The target is the FAD assembly factor SdhE from Pseudomonadota: MVEDVELNRLFWHSRRGMLELDVLLVPFTKEVYATLNEVDRALYVRLLTCEDQDMFGWFMERSESEDPELQRMVRMILDRVQPK

The starting binder is a nanobody (VHH), numbered sequentially along its chain: EVQLLESGGGEVQPGGSLRLSCAASGFSVSNAALSWYRQAPGKQREWVSTINLAGNTEYAESVKGRFTISRDNAKNTLYLQMSSLRAEDTAVYYCAALVVYYDESGDEPIRGPKYWGQGTLVTVKP

Computed backbone of the complex, before any changes:
């Protein structure tokens, strides 16, 4: 069960001030986070602790995270934003 | 309807130059992070260059100093100026756009779809 307080806190952490990240992270927090199992929720929270420049490189598919779990979460987020 | 239409590919001799264009419709290029990728036969797609929302440019090491990414907001078009072309630059080149949409108040990003063009073939003759 995801509490409104927890979800609001994640919205704050999802707002990075870099629009490329905001447009990926904020909608994921709002629309997907509550549907994730406990393992993936914890993984997403850990992703949000990463540096903006590292995440930018991962989400622009310039590079991959060396942590396979973080890369799995990055791929999940990217797969969601493909229009077709 | 969002579309990205690449053009400018073709055959060129080594050392030659080409300018690729990516005409966008359905969104303003000023509201997107714009990228070029390429895929050579039998290889994975690789990142080539990005111009981000703030206008900062980045390049893959293999093309740095030879390729220039730019955009023209008035023409709603992304460009890749390629020079000093080599055989290893032969690939299908794709443009992509990560488009930012906000809610009506303008306070919260609500969608960040990533759109892809169909690609344009660049062949550098041996």
């Amino acid at each position: 069960m995801v509490e409104d307080v927890e979800l609001n806190r994640l919205f704050w952490h999802s707002r990075r001030g870099m629009l490329e990240l905001d447009v990926l992270l904020v909608p994921f927090t709002k629309e997907v986070y509550a549907t994730l199992n406990e393992v993936d929720r914890a993984l997403y929270v850990r992703l949000l602790t990463c540096e903006d420049q590292d995440m930018f490189g991962w989400f622009m598919e310039r590079s991959e995270s060396e942590d396979p779990e973080l890369q799995r979460m990055v791929r999940m987020i990217l797969d969601r934003v493909q229009p077709k | 309807e969002v579309q990205l239409l690449e053009s400018g590919g073709g055959e060129v001799q080594p050392g030659g130059s080409l300018r690729l264009s990516c005409a966008a419709s359905g969104f303003s290029v000023s509201n997107a992070a714009l990228s070029w990728y390429r895929q050579a036969p039998g290889k994975q797609r690789e990142w080539v260059s990005t111009i981000n929302l703030a206008g900062n440019t980045e390049y893959a090491e293999s093309v740095k100093g030879r390729f220039t990414i730019s955009r023209d907001n008035a023409k709603n078009t992304l460009y890749l100026q390629m020079s000093s072309l080599r055989a290893e630059d032969t690939a299908v080149y794709y443009c992509a756009a990560l488009v930012v949409y906000y809610d009506e108040s303008g306070d919260e990003p609500i969608r960040g779809p990533k759109y892809w063009g169909q690609g344009t073939l660049v062949t550098v003759k041996p």

The site combines helical and loop surfaces of SdhE. The binder's CDRs cover a largely nonpolar stretch from target Leu19 to Leu24, while its framework and CDR2 meet target Met60 and Arg62. The end of CDR3 lies beside target Val81, Gln82 and Pro83. All structures and binding outcomes described here are predicted by computation, and none is measured. Each variant adds one substitution to the running best, initially the starting design.

P109W, in CDR3, is strongly disfavored by the calculation. Binder Pro109 rests against target Asp22 and Val23, whereas the variant cannot be placed reliably. The large indole may fit poorly, or the loop may need proline's rigidity.

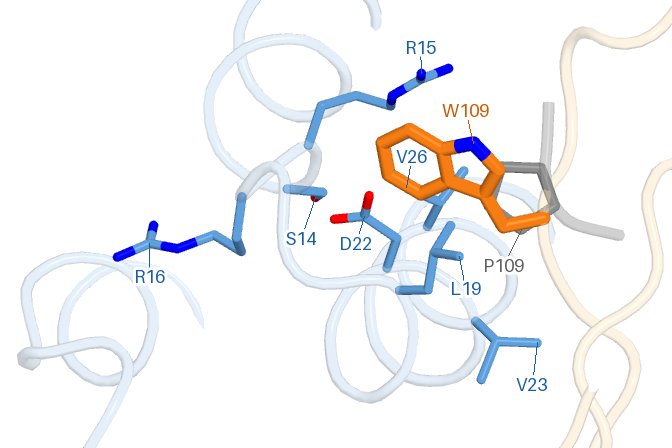
P109W laid onto the earlier pose, with the old side chain gray, the new one orange and target residues, including Asp22 and Val23, blue. In every panel, a dashed line is a polar contact in that particular model; some don't hold up in repeat predictions, and the text doesn't count them.

With N52G, in CDR2, predicted affinity decreases sharply. Binder Asn52 only grazes target Glu20 and Phe56, yet its replacement leaves the binding mode uncertain. Such light contacts explain little, although glycine could loosen the loop.

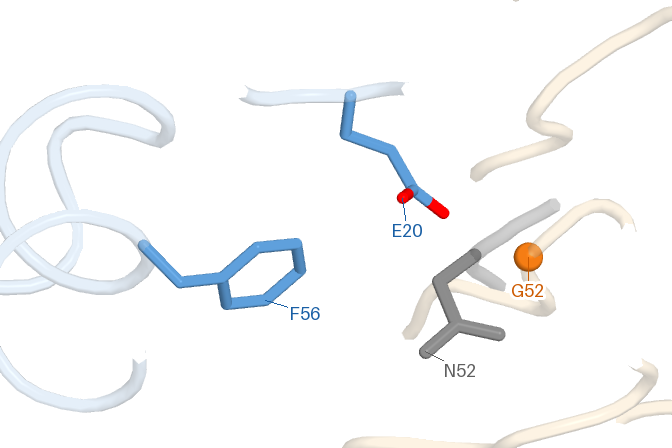
N52G beside target Glu20 and Phe56.

T50G, also in CDR2, ranks far lower. The threonine makes only marginal contact with target Phe56 and Met60, and no dependable pose emerges without it. Its branched side chain may support the binder's local structure.

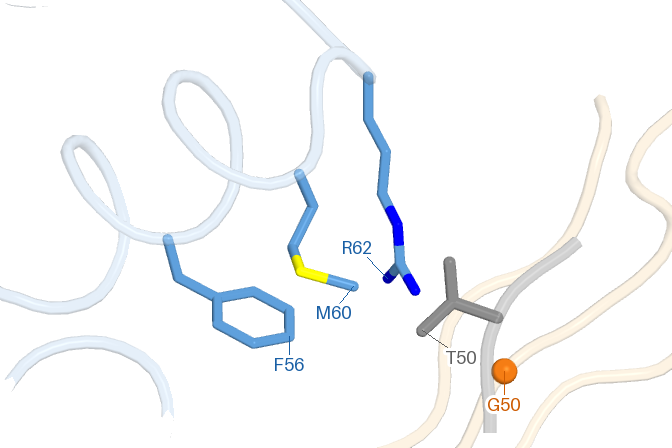
T50G near target Phe56, Met60 and Arg62.

The modelled interaction gets much weaker with P109V. Proline's packing on target Asp22 and Val23 again gives way to an uncertain pose. Since compact valine fares as badly as tryptophan, the proline ring and its backbone constraint probably matter more than size.

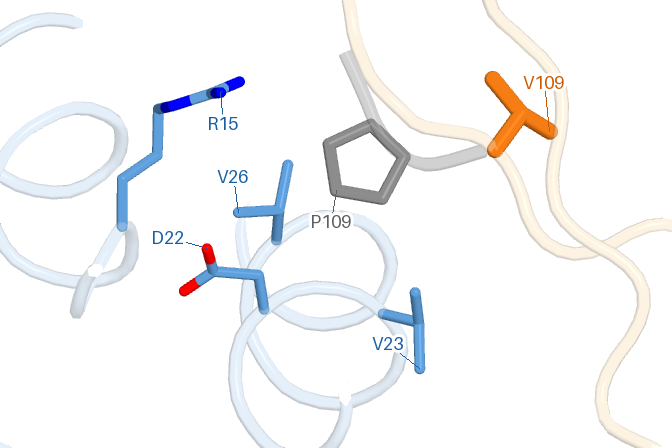
P109V with target Arg15, Asp22, Val23 and Val26.

K114G, in CDR3, is computed to be highly unfavorable. Binder Lys114 forms a salt bridge with target Glu61 and a main-chain hydrogen bond with target Val81, while the variant has no well-defined placement. Glycine could in principle keep that hydrogen bond, so lost side-chain bulk or added flexibility may be responsible.

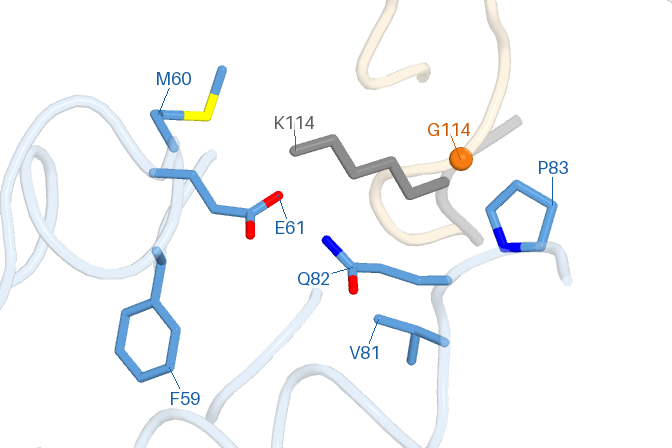
K114G among target residues including Glu61 and Val81.

L53H, in CDR2, greatly decreases predicted affinity. Binder Leu53 lies against target Leu19 and Glu20, and its backbone hydrogen-bonds to the latter. Histidine yields no trustworthy pose, perhaps because a polar ring is a poor substitute for aliphatic packing.

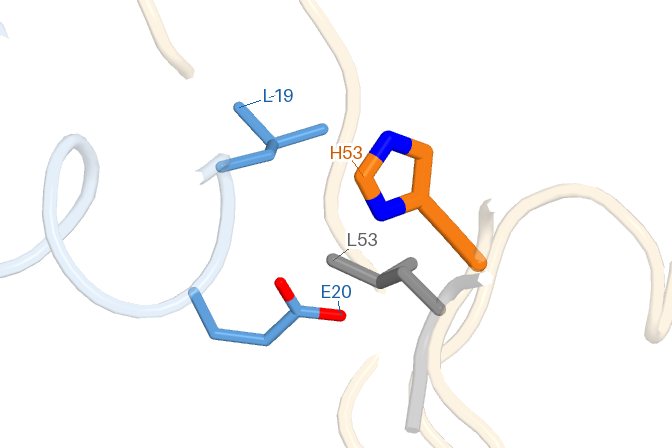
L53H beside target Leu19 and Glu20.

The CDR3 substitution Y102D ranks lower. Tyrosine contacts target Leu19, and with aspartate the complex is no longer predicted with confidence. A short, charged side chain is unlikely to replace what the aromatic ring offers this nonpolar neighbor or the loop itself.

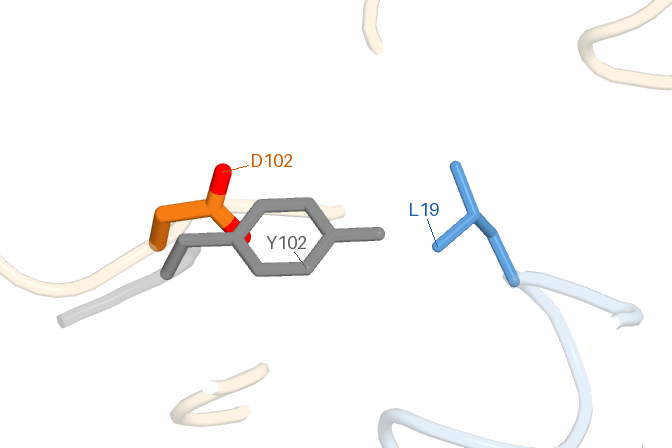
Y102D near target Leu19.

K114F is favored by the calculation and becomes the running best. The salt bridge to target Glu61 disappears, but phenylalanine settles against target Met60, Leu78, Val81 and Gln82 and keeps the main-chain bond to Val81. Nearby, binder Trp116 loses its hydrogen bond to target Gln82 and takes over from binder Tyr115 against target Pro83. Covering this mostly hydrophobic patch appears to be worth more than the charge pair.

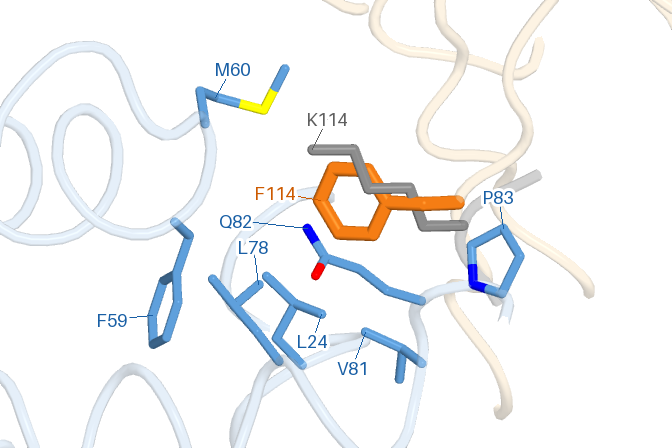
K114F with target residues including Met60, Leu78, Val81 and Gln82.

On this background, Y102V weakens the modelled interaction. The tyrosine now only brushes target Leu19, and valine makes no persistent target contact. Binder Val100, Pro113 and Phe114 gain packing, but Phe114 loses its main-chain bond to target Val81, and binder Glu108 loses a salt bridge to target Arg15. The tyrosine may therefore help organize CDR3, which would also fit the aspartate result.

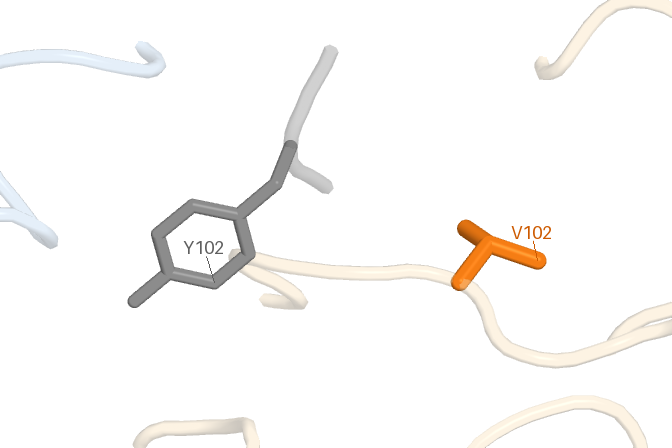
Y102V, with the earlier binder laid onto the new pose and no target residue close enough to be drawn.

N52F is heavily disfavored by the calculation. Asparagine's glancing contacts with target Met18, Glu20 and Phe56 become fuller packing on Met18 and Phe56, while the salt bridge from binder Glu108 to target Arg15 is lost. The local contacts do not explain so large a penalty, though the ring may be too bulky to fit without strain.

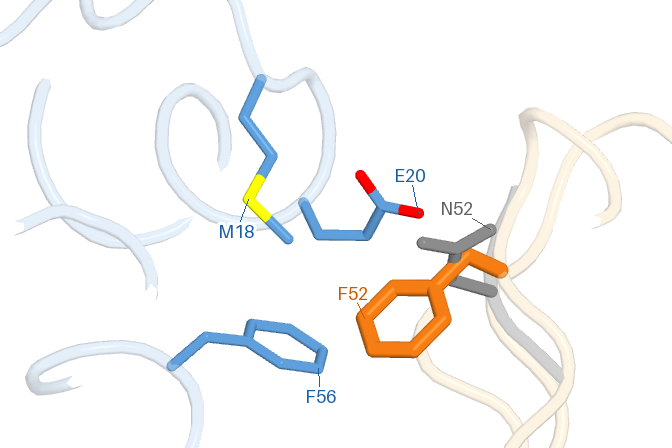
N52F beside target Met18, Glu20 and Phe56.

Predicted affinity increases with N52T, which joins K114F in the running best. Threonine sits against target Phe56, which asparagine hardly reaches. Taken with the glycine and phenylalanine variants, this suggests that a small, branched side chain supplies contact here without crowding or loosening CDR2.

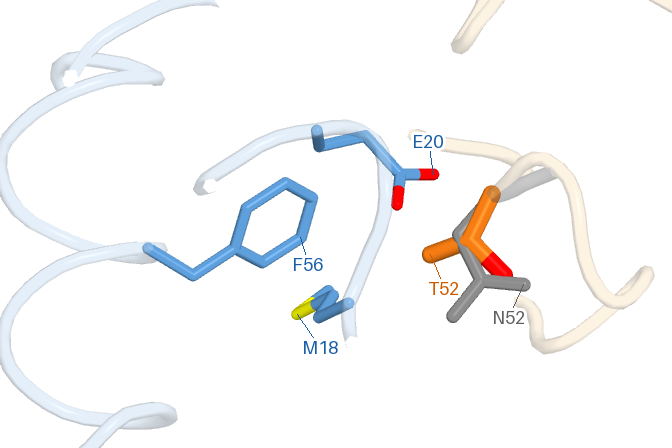
N52T beside target Met18, Glu20 and Phe56.

P113F, in CDR3, makes the modelled interaction much stronger and is carried forward. Where proline only skims target Val81, phenylalanine spreads across Val81, Gln82 and Pro83, although binder Trp116 loses contact with that last residue. Binder Arg111 also gains packing on target Pro27 and a salt bridge with target Glu31, while approaching the like charge of target Arg80. The benefit could come from added nonpolar contact, release of proline's backbone constraint, or both.

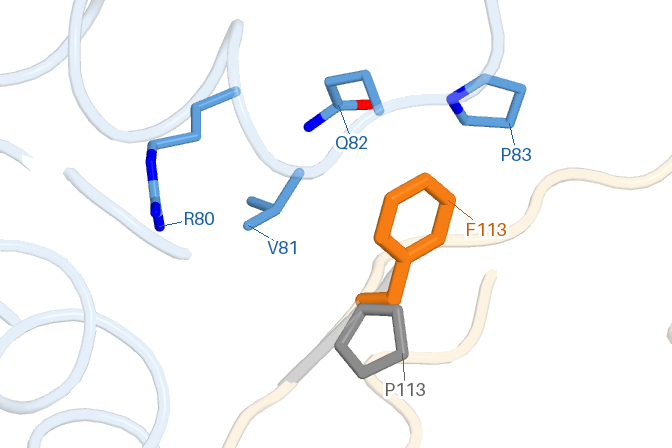
P113F with target Arg80, Val81, Gln82 and Pro83.

F113Y ranks about level with the running best, so Phe113 stays. Tyrosine preserves the packing on target Val81, Gln82 and Pro83 and adds a hydrogen bond to the Gln82 backbone. That bond may merely replace one to water.

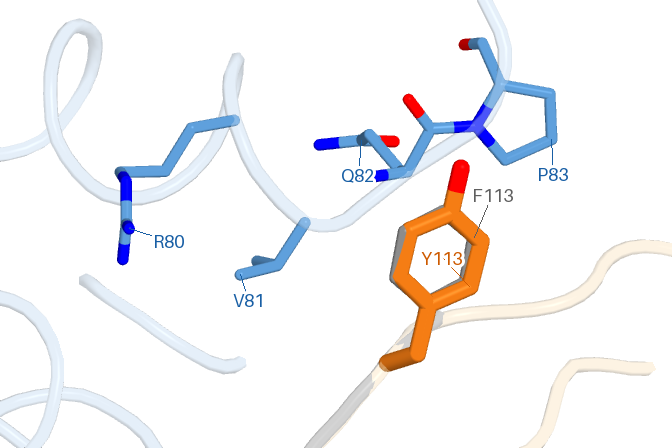
F113Y with target Arg80, Val81, Gln82 and Pro83.

G112I, in CDR3, is computed to be very unfavorable. Glycine's main-chain hydrogen bond to target Val23 is exchanged for packing on target Val23, Pro27 and Val81. Binder Pro109 leaves target Leu19, and binder Arg111 leaves target Pro27 and Glu31. New polar links, from binder Thr50 to target Arg62 and binder Glu108 to target Lys30, do not compensate. Glycine probably lets the loop backbone approach the helix in a way that isoleucine obstructs.

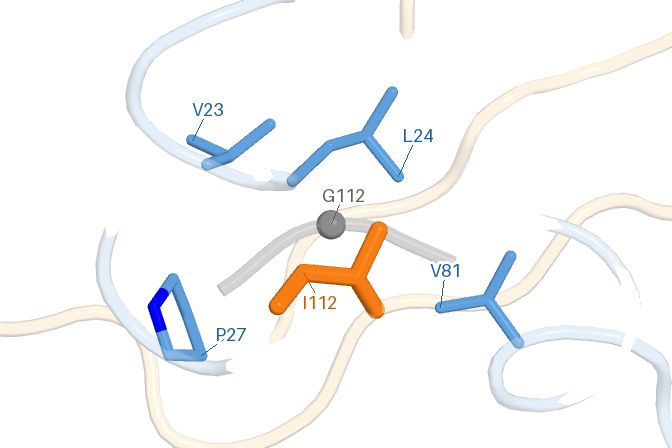
G112I among target Val23, Leu24, Pro27 and Val81.

R111K, in CDR3, leaves predicted affinity essentially unchanged and is not retained. Lysine makes only faint contact with target Val23 and Pro27, giving up arginine's packing and its salt bridge to target Glu31, but also its closeness to target Arg80. The lost attraction and relieved repulsion may cancel, or both may be minor.

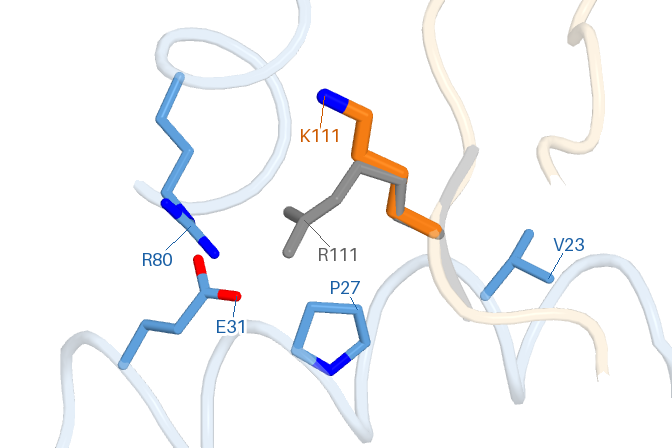
R111K near target Val23, Pro27, Glu31 and Arg80.

The calculation disfavors L53R. Arginine keeps the contact with target Leu19 and the backbone hydrogen bond to target Glu20, but no longer packs against Glu20 and forms no salt bridge with it. As with histidine, leucine's nonpolar shape seems the better match, despite the nearby acid.

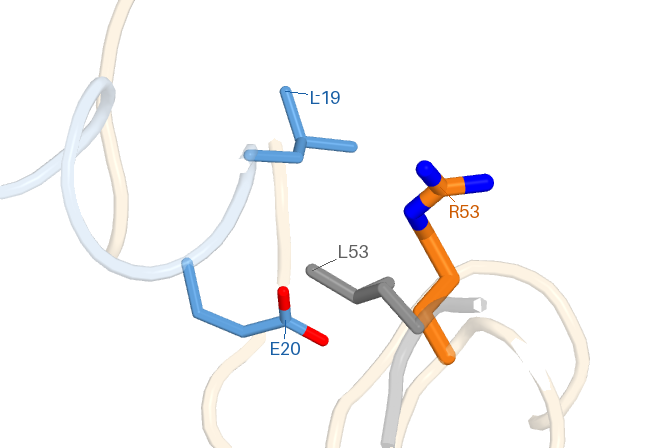
L53R beside target Leu19 and Glu20.

With F113L, the modelled interaction is about as strong as before, and the running best is unchanged. Leucine holds on to target Val81 and Pro83 but not Gln82, suggesting that an aromatic ring is dispensable here.

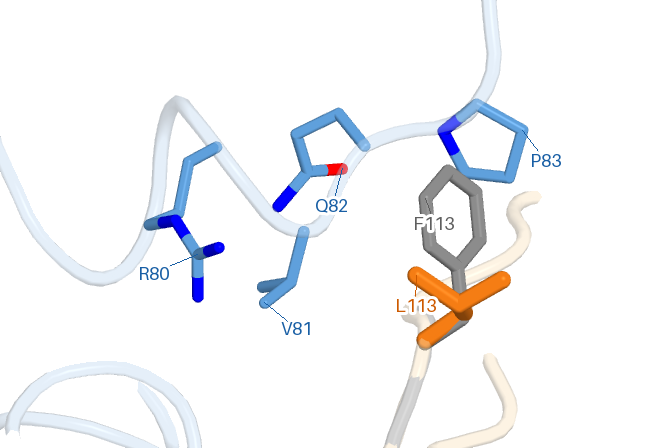
F113L with target Arg80, Val81, Gln82 and Pro83.

F113I is computed to be roughly neutral and is not adopted. Of phenylalanine's target partners, isoleucine keeps only Val81. All the similarly ranked residues at this position pack there, so that contact, or simply the removal of proline, may account for their advantage.

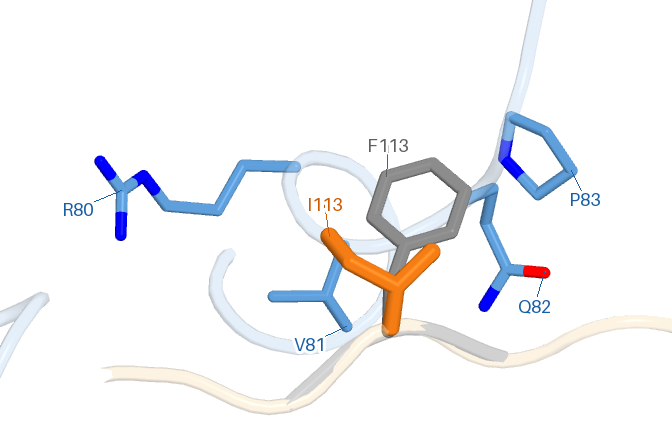
F113I with target Arg80, Val81, Gln82 and Pro83.

The overall best design carries N52T, P113F and K114F, ranks far higher than the start and has a confidently predicted interface: EVQLLESGGGEVQPGGSLRLSCAASGFSVSNAALSWYRQAPGKQREWVSTITLAGNTEYAESVKGRFTISRDNAKNTLYLQMSSLRAEDTAVYYCAALVVYYDESGDEPIRGFFYWGQGTLVTVKP

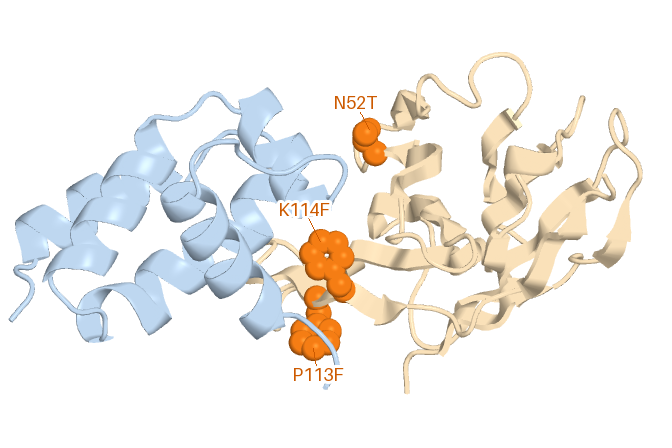
The whole final complex, with the target pale blue, the binder pale orange and the side chains at substituted positions 52, 113 and 114 as orange spheres.

Against SdhE, the predictions favor substantial hydrophobic side chains at the end of CDR3. Binder Phe114 covers the patch around target Leu24, Met60, Leu78 and Val81 while hydrogen-bonding to the Val81 backbone, and binder position 113 accepts phenylalanine, tyrosine, leucine or isoleucine about equally. In CDR2, they favor a compact threonine at 52 against target Phe56 and leucine at 53 against target Leu19 and Glu20. Arginine and lysine serve alike at binder position 111. Binder Tyr37, Trp47 and Glu58 engage the target from Met60 to Arg62, and binder Leu98 and Val100 cover the Leu19 helix, but alternatives there are untested.

The predictions also favor keeping binder Thr50, Tyr102, Pro109 and Gly112, which probably help shape the binding loops. They weigh against glycine at 50, 52 or 114, a bulky ring at 52, histidine or arginine at 53, and added bulk at 112, even where a substitution brings new contacts.